# Tuning a minibinder against a YbjN domain-containing protein

The target was a YbjN domain-containing protein from Alphaproteobacteria.

Target sequence: MAVQSLENDYAKRNPLDLLEEIIRQNKWPFSRTSEKELVVRFSGNLCEYNLCFGWVSSCNSMQFSSSYDLKVPKRKIEKVALLMCLINDRLIMGNFNLNSTQGELSYRYTIPLRGLQSASVEQLEDIIDYALSESERYYSSFQYIIWGEGDPRNALQSAILETVGEA

Starting binder: PTVDERIAALERLFPRKMALYAETYAALVREMAAAPPGDTELRADIREDFRDFRASRAGFIPIYERKHGELLAERARLQ

Predicted structure:
Amino acid sequence: MAVQSLENDYAKRNPLDLLEEIIRQNKWPFSRTSEKELVVRFSGNLCEYNLCFGWVSSCNSMQFSSSYDLKVPKRKIEKVALLMCLINDRLIMGNFNLNSTQGELSYRYTIPLRGLQSASVEQLEDIIDYALSESERYYSSFQYIIWGEGDPRNALQSAILETVGEA
Amino acid sequence: PTVDERIAALERLFPRKMALYAETYAALVREMAAAPPGDTELRADIREDFRDFRASRAGFIPIYERKHGELLAERARLQ
């Protein structure tokens, strides 16, 4: 029965509560897996995505990530890392990330919330749209390196010339 | 973009993606052929890649079919 809960509520609102309301209103399937994590399943043109939103209260930031269905074998880690570096140099927002121990690729973006109650609907939509668009743009480049004989620079050039539109 | 444009873009995507699967399958075959017979760890890793590759290809087809069907249904409703 401490005053601590009131102070926590006023000082740091959990932005996932607002996010959850937005997602419910738009009828997206989701799972609130903890106080600090919400997962949305989204069907893309190339694969199914898990969109993970995390709240990092110590930094007052919302972390967004989406993961590919691609596993990077150990022998390809260095080539994928180079390709990822070249791609990240072209991104306006966020970055691709590789967990080299588990071979897991993801897109990641962190929104600092100082001065805000939460991320706006428009911010969330723009981040999701950008993340999915860039993930689908470069999916084939990662696939080509993971299972093929491609050079990362050539794989990037092919993706730059290619349009993978979702209307 | 119109629903017709979205359908056309998706229909162009499918053969490009299937061609990429075909190209990367050939590359996996070449990688296995080049792997020394005594390097059992490398050969096991390549076999795992074949399994992951087959799962990816098999999963893509229903994703395309569902998205394509959704767009065709949308077009029908607009007529």

All structures and outcomes here were computed, not measured, with each mutation judged by its predicted effect on the interface.

## 1. R6Q

The first candidate, R6Q, was predicted to be harmless but brought no gain. Arg6, in the binder's first helix, had rested against the target's last residue, Ala167. The shorter, neutral glutamine found no lasting partner, so that contact apparently mattered little. The starting design remained the incumbent, the design to beat.

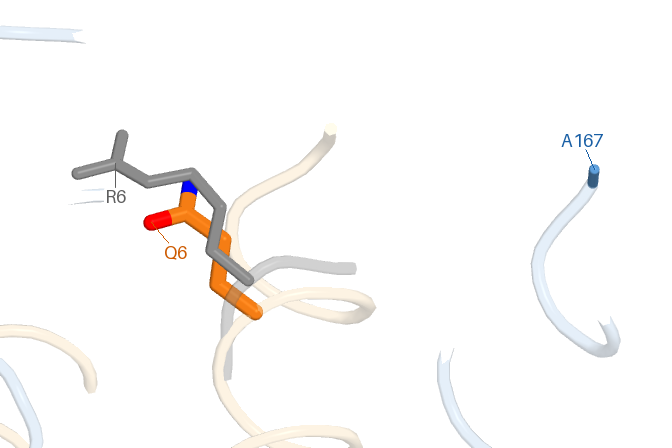
R6Q near target Ala167, with the old side chain in gray, the new one in orange and the target in blue. Here and below, any dashes link polar atoms that lie close in one sampled model; the text goes by what most predictions agree on, which may be fewer bonds.

## 2. R6M

R6M also left predicted binding about where it was. Methionine is flexible and nonpolar, a reasonable neighbor for an alanine, yet it too lost touch with target Ala167. Two different replacements had now given up that contact at no clear cost. The incumbent kept Arg6.

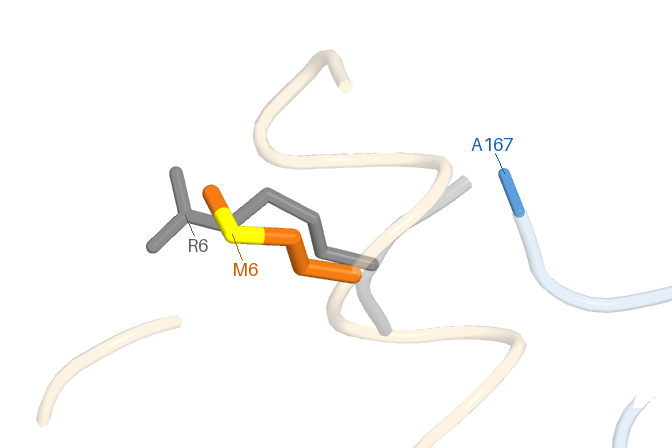
R6M shown with target Ala167.

## 3. E48R

Reversing a charge in the second helix with E48R gave neither a better nor a poorer predicted binder. The binder's Glu48 had only grazed target Lys71, and arginine made no consistent contact with the target. There was probably little attraction to lose, and the mutation was not kept.

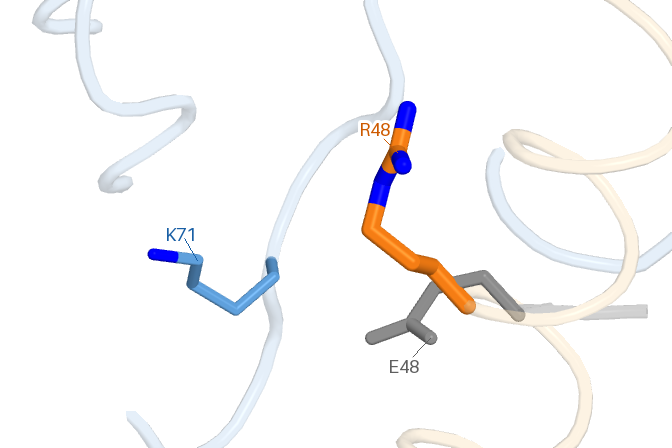
Binder mutation E48R shown with target Lys71.

## 4. D45E

D45E was predicted to be helpful. Asp45, in the binder's second helix, had scarcely reached target Arg75. Glutamate formed a salt bridge with that arginine, lay against target Pro73 and Lys74, and hydrogen-bonded to the Lys74 backbone.

Both side chains carry a negative charge, so the likely difference was reach. One extra methylene group can bring a carboxylate close enough to pair with a basic patch. This candidate became the incumbent.

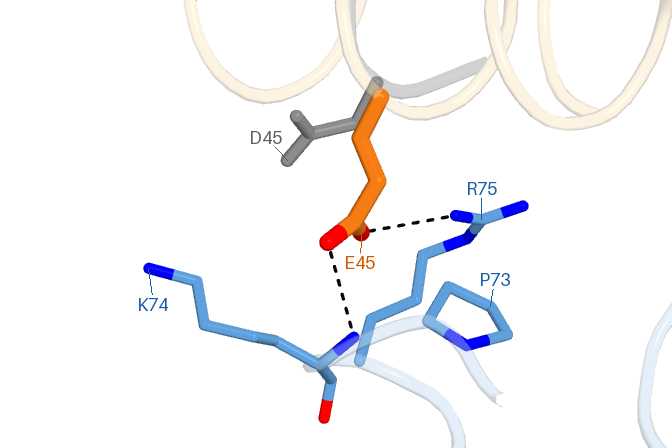
D45E beside target Pro73, Lys74 and Arg75.

## 5. F60K/K67S

The second-helix pair F60K/K67S was predicted to be harmless, and no more than that. Binder Phe60 had leaned on target Leu46. Lysine preserved that contact and added a salt bridge to target Asp69, along with packing and a hydrogen bond to Tyr139. Binder Ser56 also gained a hydrogen bond to target Asp69.

Meanwhile, shortening binder Lys67 to serine removed a hydrogen bond to the backbone of target Ser43 and left only glancing contact with Gly44 and Asn45. Binder Lys17 lost its hydrogen bond to target Gln143 as well. Gains and losses may have cancelled, though neither mutation was tried alone. Both were set aside.

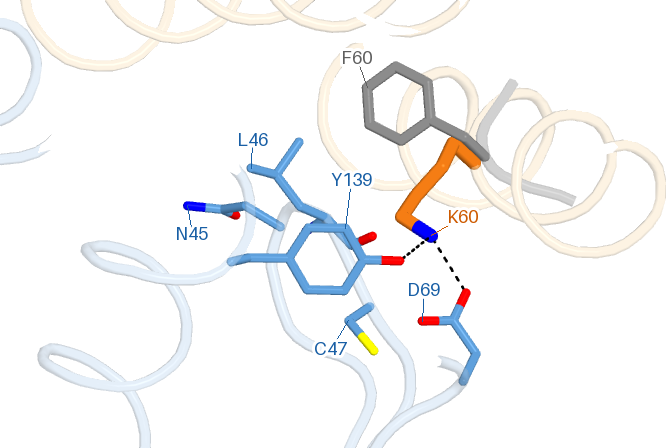
F60K among target Asn45, Leu46, Cys47, Asp69 and Tyr139.

## 6. A34R/S56N

A34R/S56N produced a better predicted binder. In the first helix, Ala34 had lacked a stable partner, whereas arginine reached a salt bridge with target Glu149. In the second, Ser56 had sat against target Trp147, and asparagine held that contact while hydrogen-bonding to target Tyr139 and Gln143. Its amide can both donate and accept hydrogen bonds, which suits such polar neighbors.

Elsewhere, binder Lys17 gained a hydrogen bond to target Ser140, and binder Tyr21 stopped packing against target Gln143. This comparison could not divide the credit between the mutations, and both passed into the new incumbent.

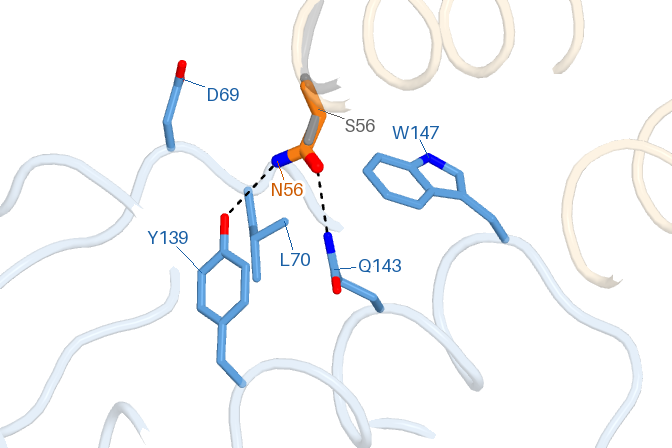
S56N with nearby target residues, including Tyr139, Gln143 and Trp147.

## 7. E45W/R66K

With E45W/R66K, the candidate was a far poorer predicted binder. Tryptophan at binder position 45 merely brushed target Arg75, giving up glutamate's salt bridge, its backbone hydrogen bond and its packing against Pro73 and Lys74. A bulky, uncharged ring is a poor substitute for a carboxylate beside basic residues.

Farther along the second helix, Arg66 had hydrogen-bonded to target Ser43 and formed a salt bridge with the target's Glu48. Lysine kept neither interaction, despite having the same charge. Polar contacts were thus lost at two separate sites, and either loss or both could have caused the drop. The incumbent retained Glu45 and Arg66.

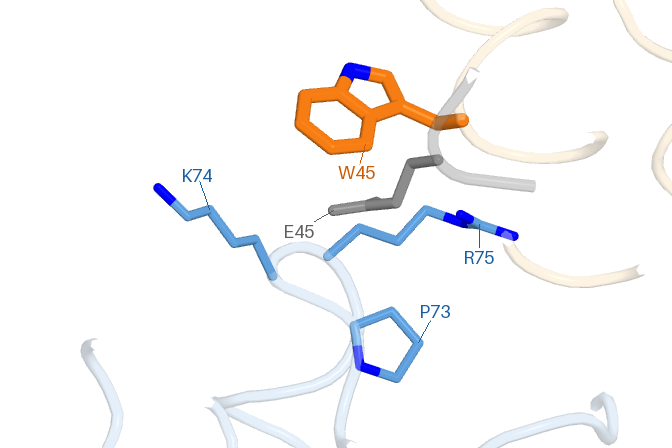
E45W beside target Pro73, Lys74 and Arg75.

## 8. A27S

A27S, in the first helix, was predicted to be harmful. Binder Ala27 had nestled against target Gly148 and Glu149, and serine traded that packing for a hydrogen bond to the Glu149 backbone. Its neighbors gained some contacts, including a salt bridge from binder Glu31 to target Lys76. However, binder Leu20 came away from target Gln143 and Tyr144, and binder Thr24 from target Gly148.

The new polar interactions apparently did not repay the disturbed packing along the helix, and alanine stayed.

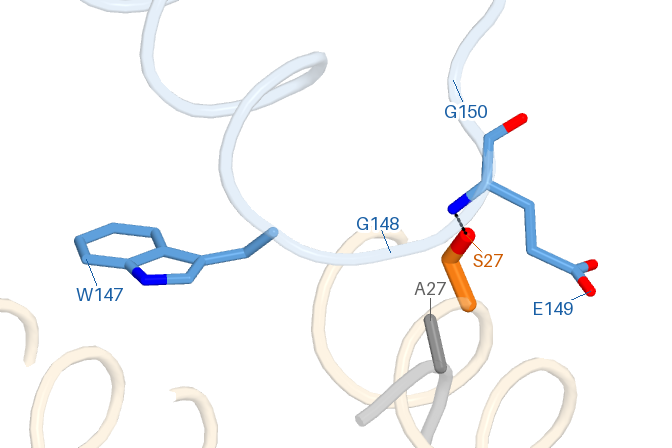
A27S next to target Trp147, Gly148, Glu149 and Gly150.

## 9. A27W

At the same position, A27W made a much poorer predicted binder. Tryptophan spread across target Trp147, Gly148 and Glu149 and hydrogen-bonded to the last of these. Yet binder Lys17 lost its packing with target Leu46, and binder Leu20 with target Ser140 and Gln143. Binder Glu31 also ended up near target Glu149, bringing two negative charges together.

The large ring may have pushed the helix out of its seat. Together with the serine result, this suggested that position 27 suited a small, nonpolar side chain. The incumbent was unchanged.

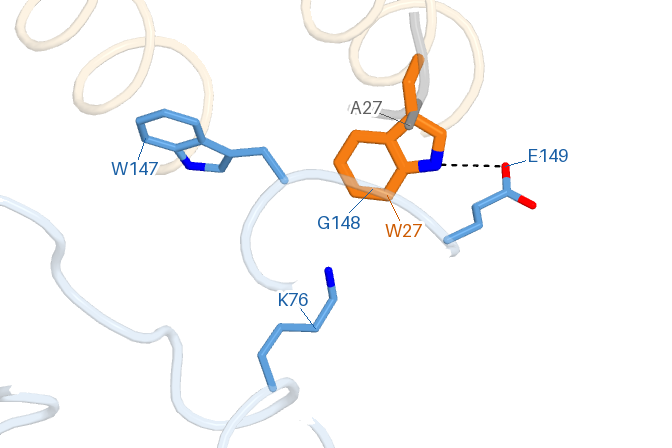
A27W with target Lys76, Trp147, Gly148 and Glu149.

## 10. T24L

The T24L candidate was a better predicted binder. Thr24, in the first helix, had touched target Tyr144, Trp147 and Gly148. Leucine stayed against both aromatic residues and contacted Gln143 in place of Gly148, while binder Leu20 gave up its contacts with target Gln143 and Tyr144.

Leucine's larger hydrophobic surface probably fitted the aromatic rings better, and it also favors a helix more than the beta-branched threonine does. T24L was carried forward.

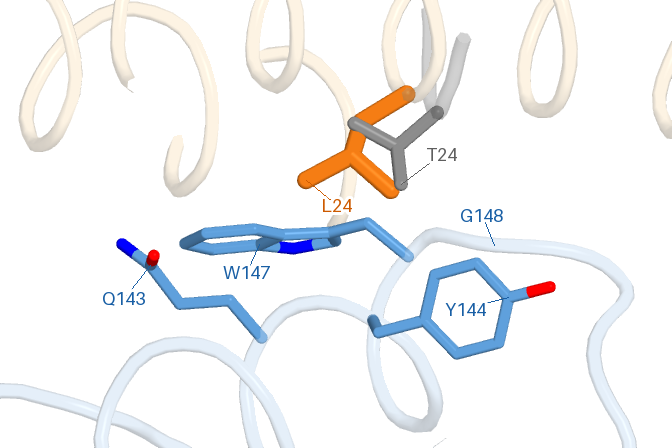
T24L among target Gln143, Tyr144, Trp147 and Gly148.

## 11. R34E

R34E was predicted to be harmless. It removed the salt bridge between binder Arg34 and target Glu149, leaving the new glutamate without a regular partner. That bridge therefore seemed dispensable, perhaps because binder Arg30 also paired with Glu149.

The result hinted that S56N had mattered more in candidate 6, although S56N was never tried alone. With nothing gained, the incumbent kept Arg34.

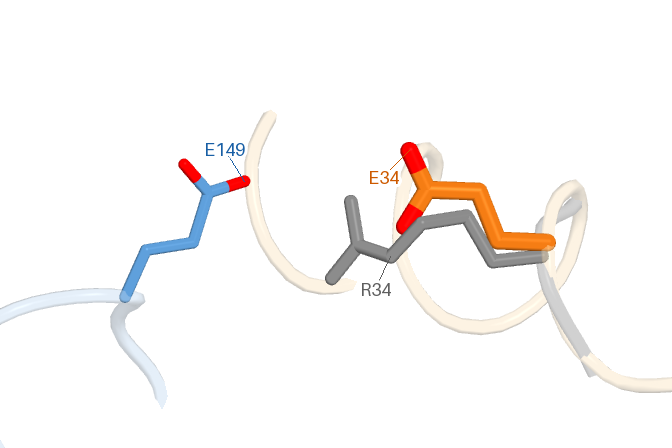
R34E shown with target Glu149.

## 12. R12E

Another first-helix charge reversal, R12E, made no real difference to predicted binding. Neither arginine nor glutamate at binder position 12 engaged the target consistently, which plausibly explained why the charge mattered so little. The mutation was not adopted.

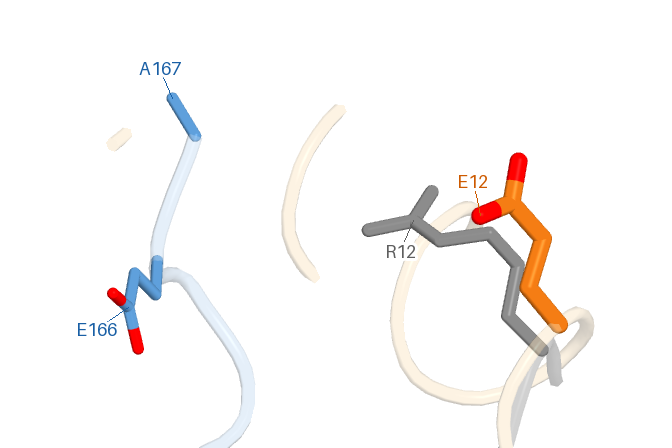
R12E shown with target Glu166 and Ala167.

## 13. I46F/I63R

I46F/I63R was predicted to be neither helpful nor harmful. In the second helix, phenylalanine at position 46 settled against target Arg75, which isoleucine had only skimmed. Arginine at position 63 kept isoleucine's contacts with target Leu46 and Cys47. It added packing with Asn45, a hydrogen bond to the Leu46 backbone and a salt bridge with the target's Glu48.

Other contacts appeared too, including a salt bridge from binder Glu31 to target Lys76, while binder Phe60 lost touch with target Leu46. The contacts did not readily explain why so many additions brought no benefit. The incumbent stood.

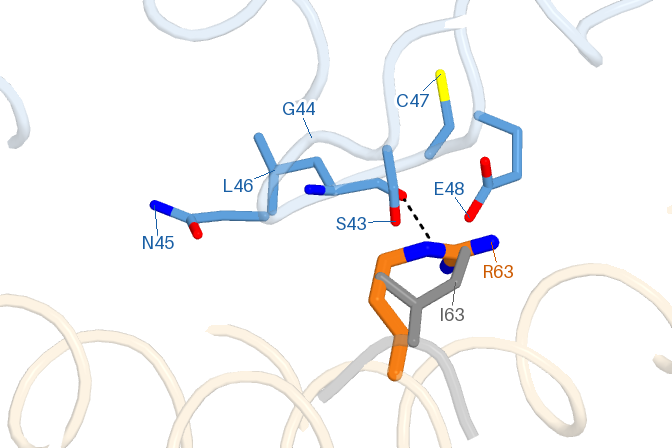
I63R alongside the target stretch from Ser43 to Glu48.

## 14. R30Y

R30Y yielded a predicted binder on a par with the incumbent. Arg30, in the first helix, had formed a salt bridge with target Glu149, and tyrosine simply rested against that residue. As with R34E, losing one bridge to Glu149 was tolerated, possibly because the other arginine remained. Arg30 was retained.

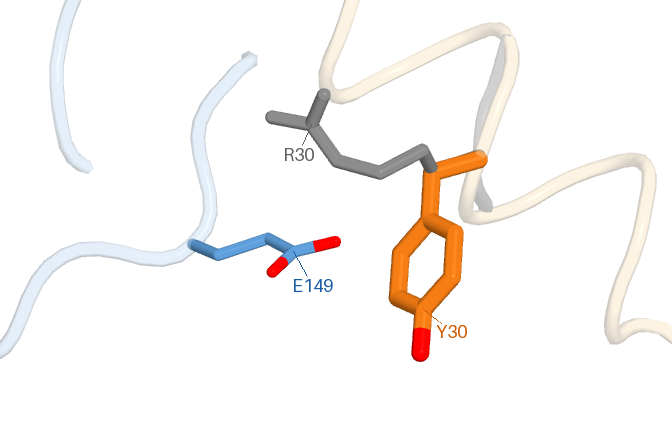
R30Y beside target Glu149.

## 15. L13K/I46V

The combination L13K/I46V was predicted to be harmless, without offering an advantage. Leu13, in the first helix, had made hydrophobic contact with target Leu46, whereas lysine formed a salt bridge with target Glu166. In the second helix, valine at position 46 only grazed target Arg75, as isoleucine had. The binder's Glu48 lost a salt bridge that it had by then formed with target Lys71. These exchanges may have roughly balanced, and neither mutation was kept.

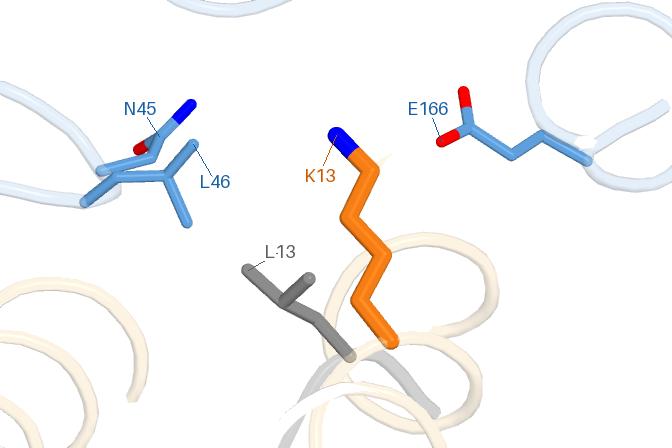
L13K with target Asn45, Leu46 and Glu166.

## What the predictions favor against this target

The best design was candidate 10, which carried T24L/A34R/D45E/S56N and was a far better predicted binder than the starting design.

Final binder: PTVDERIAALERLFPRKMALYAELYAALVREMARAPPGDTELRAEIREDFRDFRANRAGFIPIYERKHGELLAERARLQ

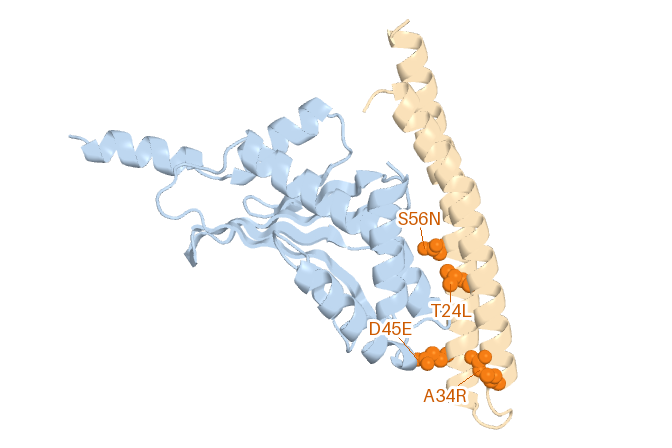
The final complex, with the target in pale blue, the binder in pale orange and the side chains changed by T24L/A34R/D45E/S56N as orange spheres.

On the binder's first helix, the predictions favor nonpolar side chains of the appropriate size. Leucine suits position 24, against target Tyr144 and Trp147, and alanine suits position 27, against target Gly148 and Glu149. In the modelled interface, binder Leu28 and Phe53 also flank target Trp147, while binder Leu13, Phe60 and Ile63 gather around target Leu46. Those last three positions each accepted a long basic residue as part of a double mutation.

On the second helix, the predictions favor polar groups that can reach their partners. The clearest case is glutamate at position 45, facing target Lys74 and Arg75. Asparagine at 56, bonding to target Tyr139 and Gln143, and arginine at 66, pairing with target Ser43 and Glu48, also look worth keeping, though their evidence comes from paired mutations.

The changes to avoid are a polar or bulky residue at position 27 and the combined loss of Glu45 and Arg66. The substitutions tried at binder positions 6, 12, 30, 34 and 48 made little difference on their own. Extra salt bridges and hydrogen bonds did not reliably improve predicted binding, least of all when they came at the expense of packing along the first helix.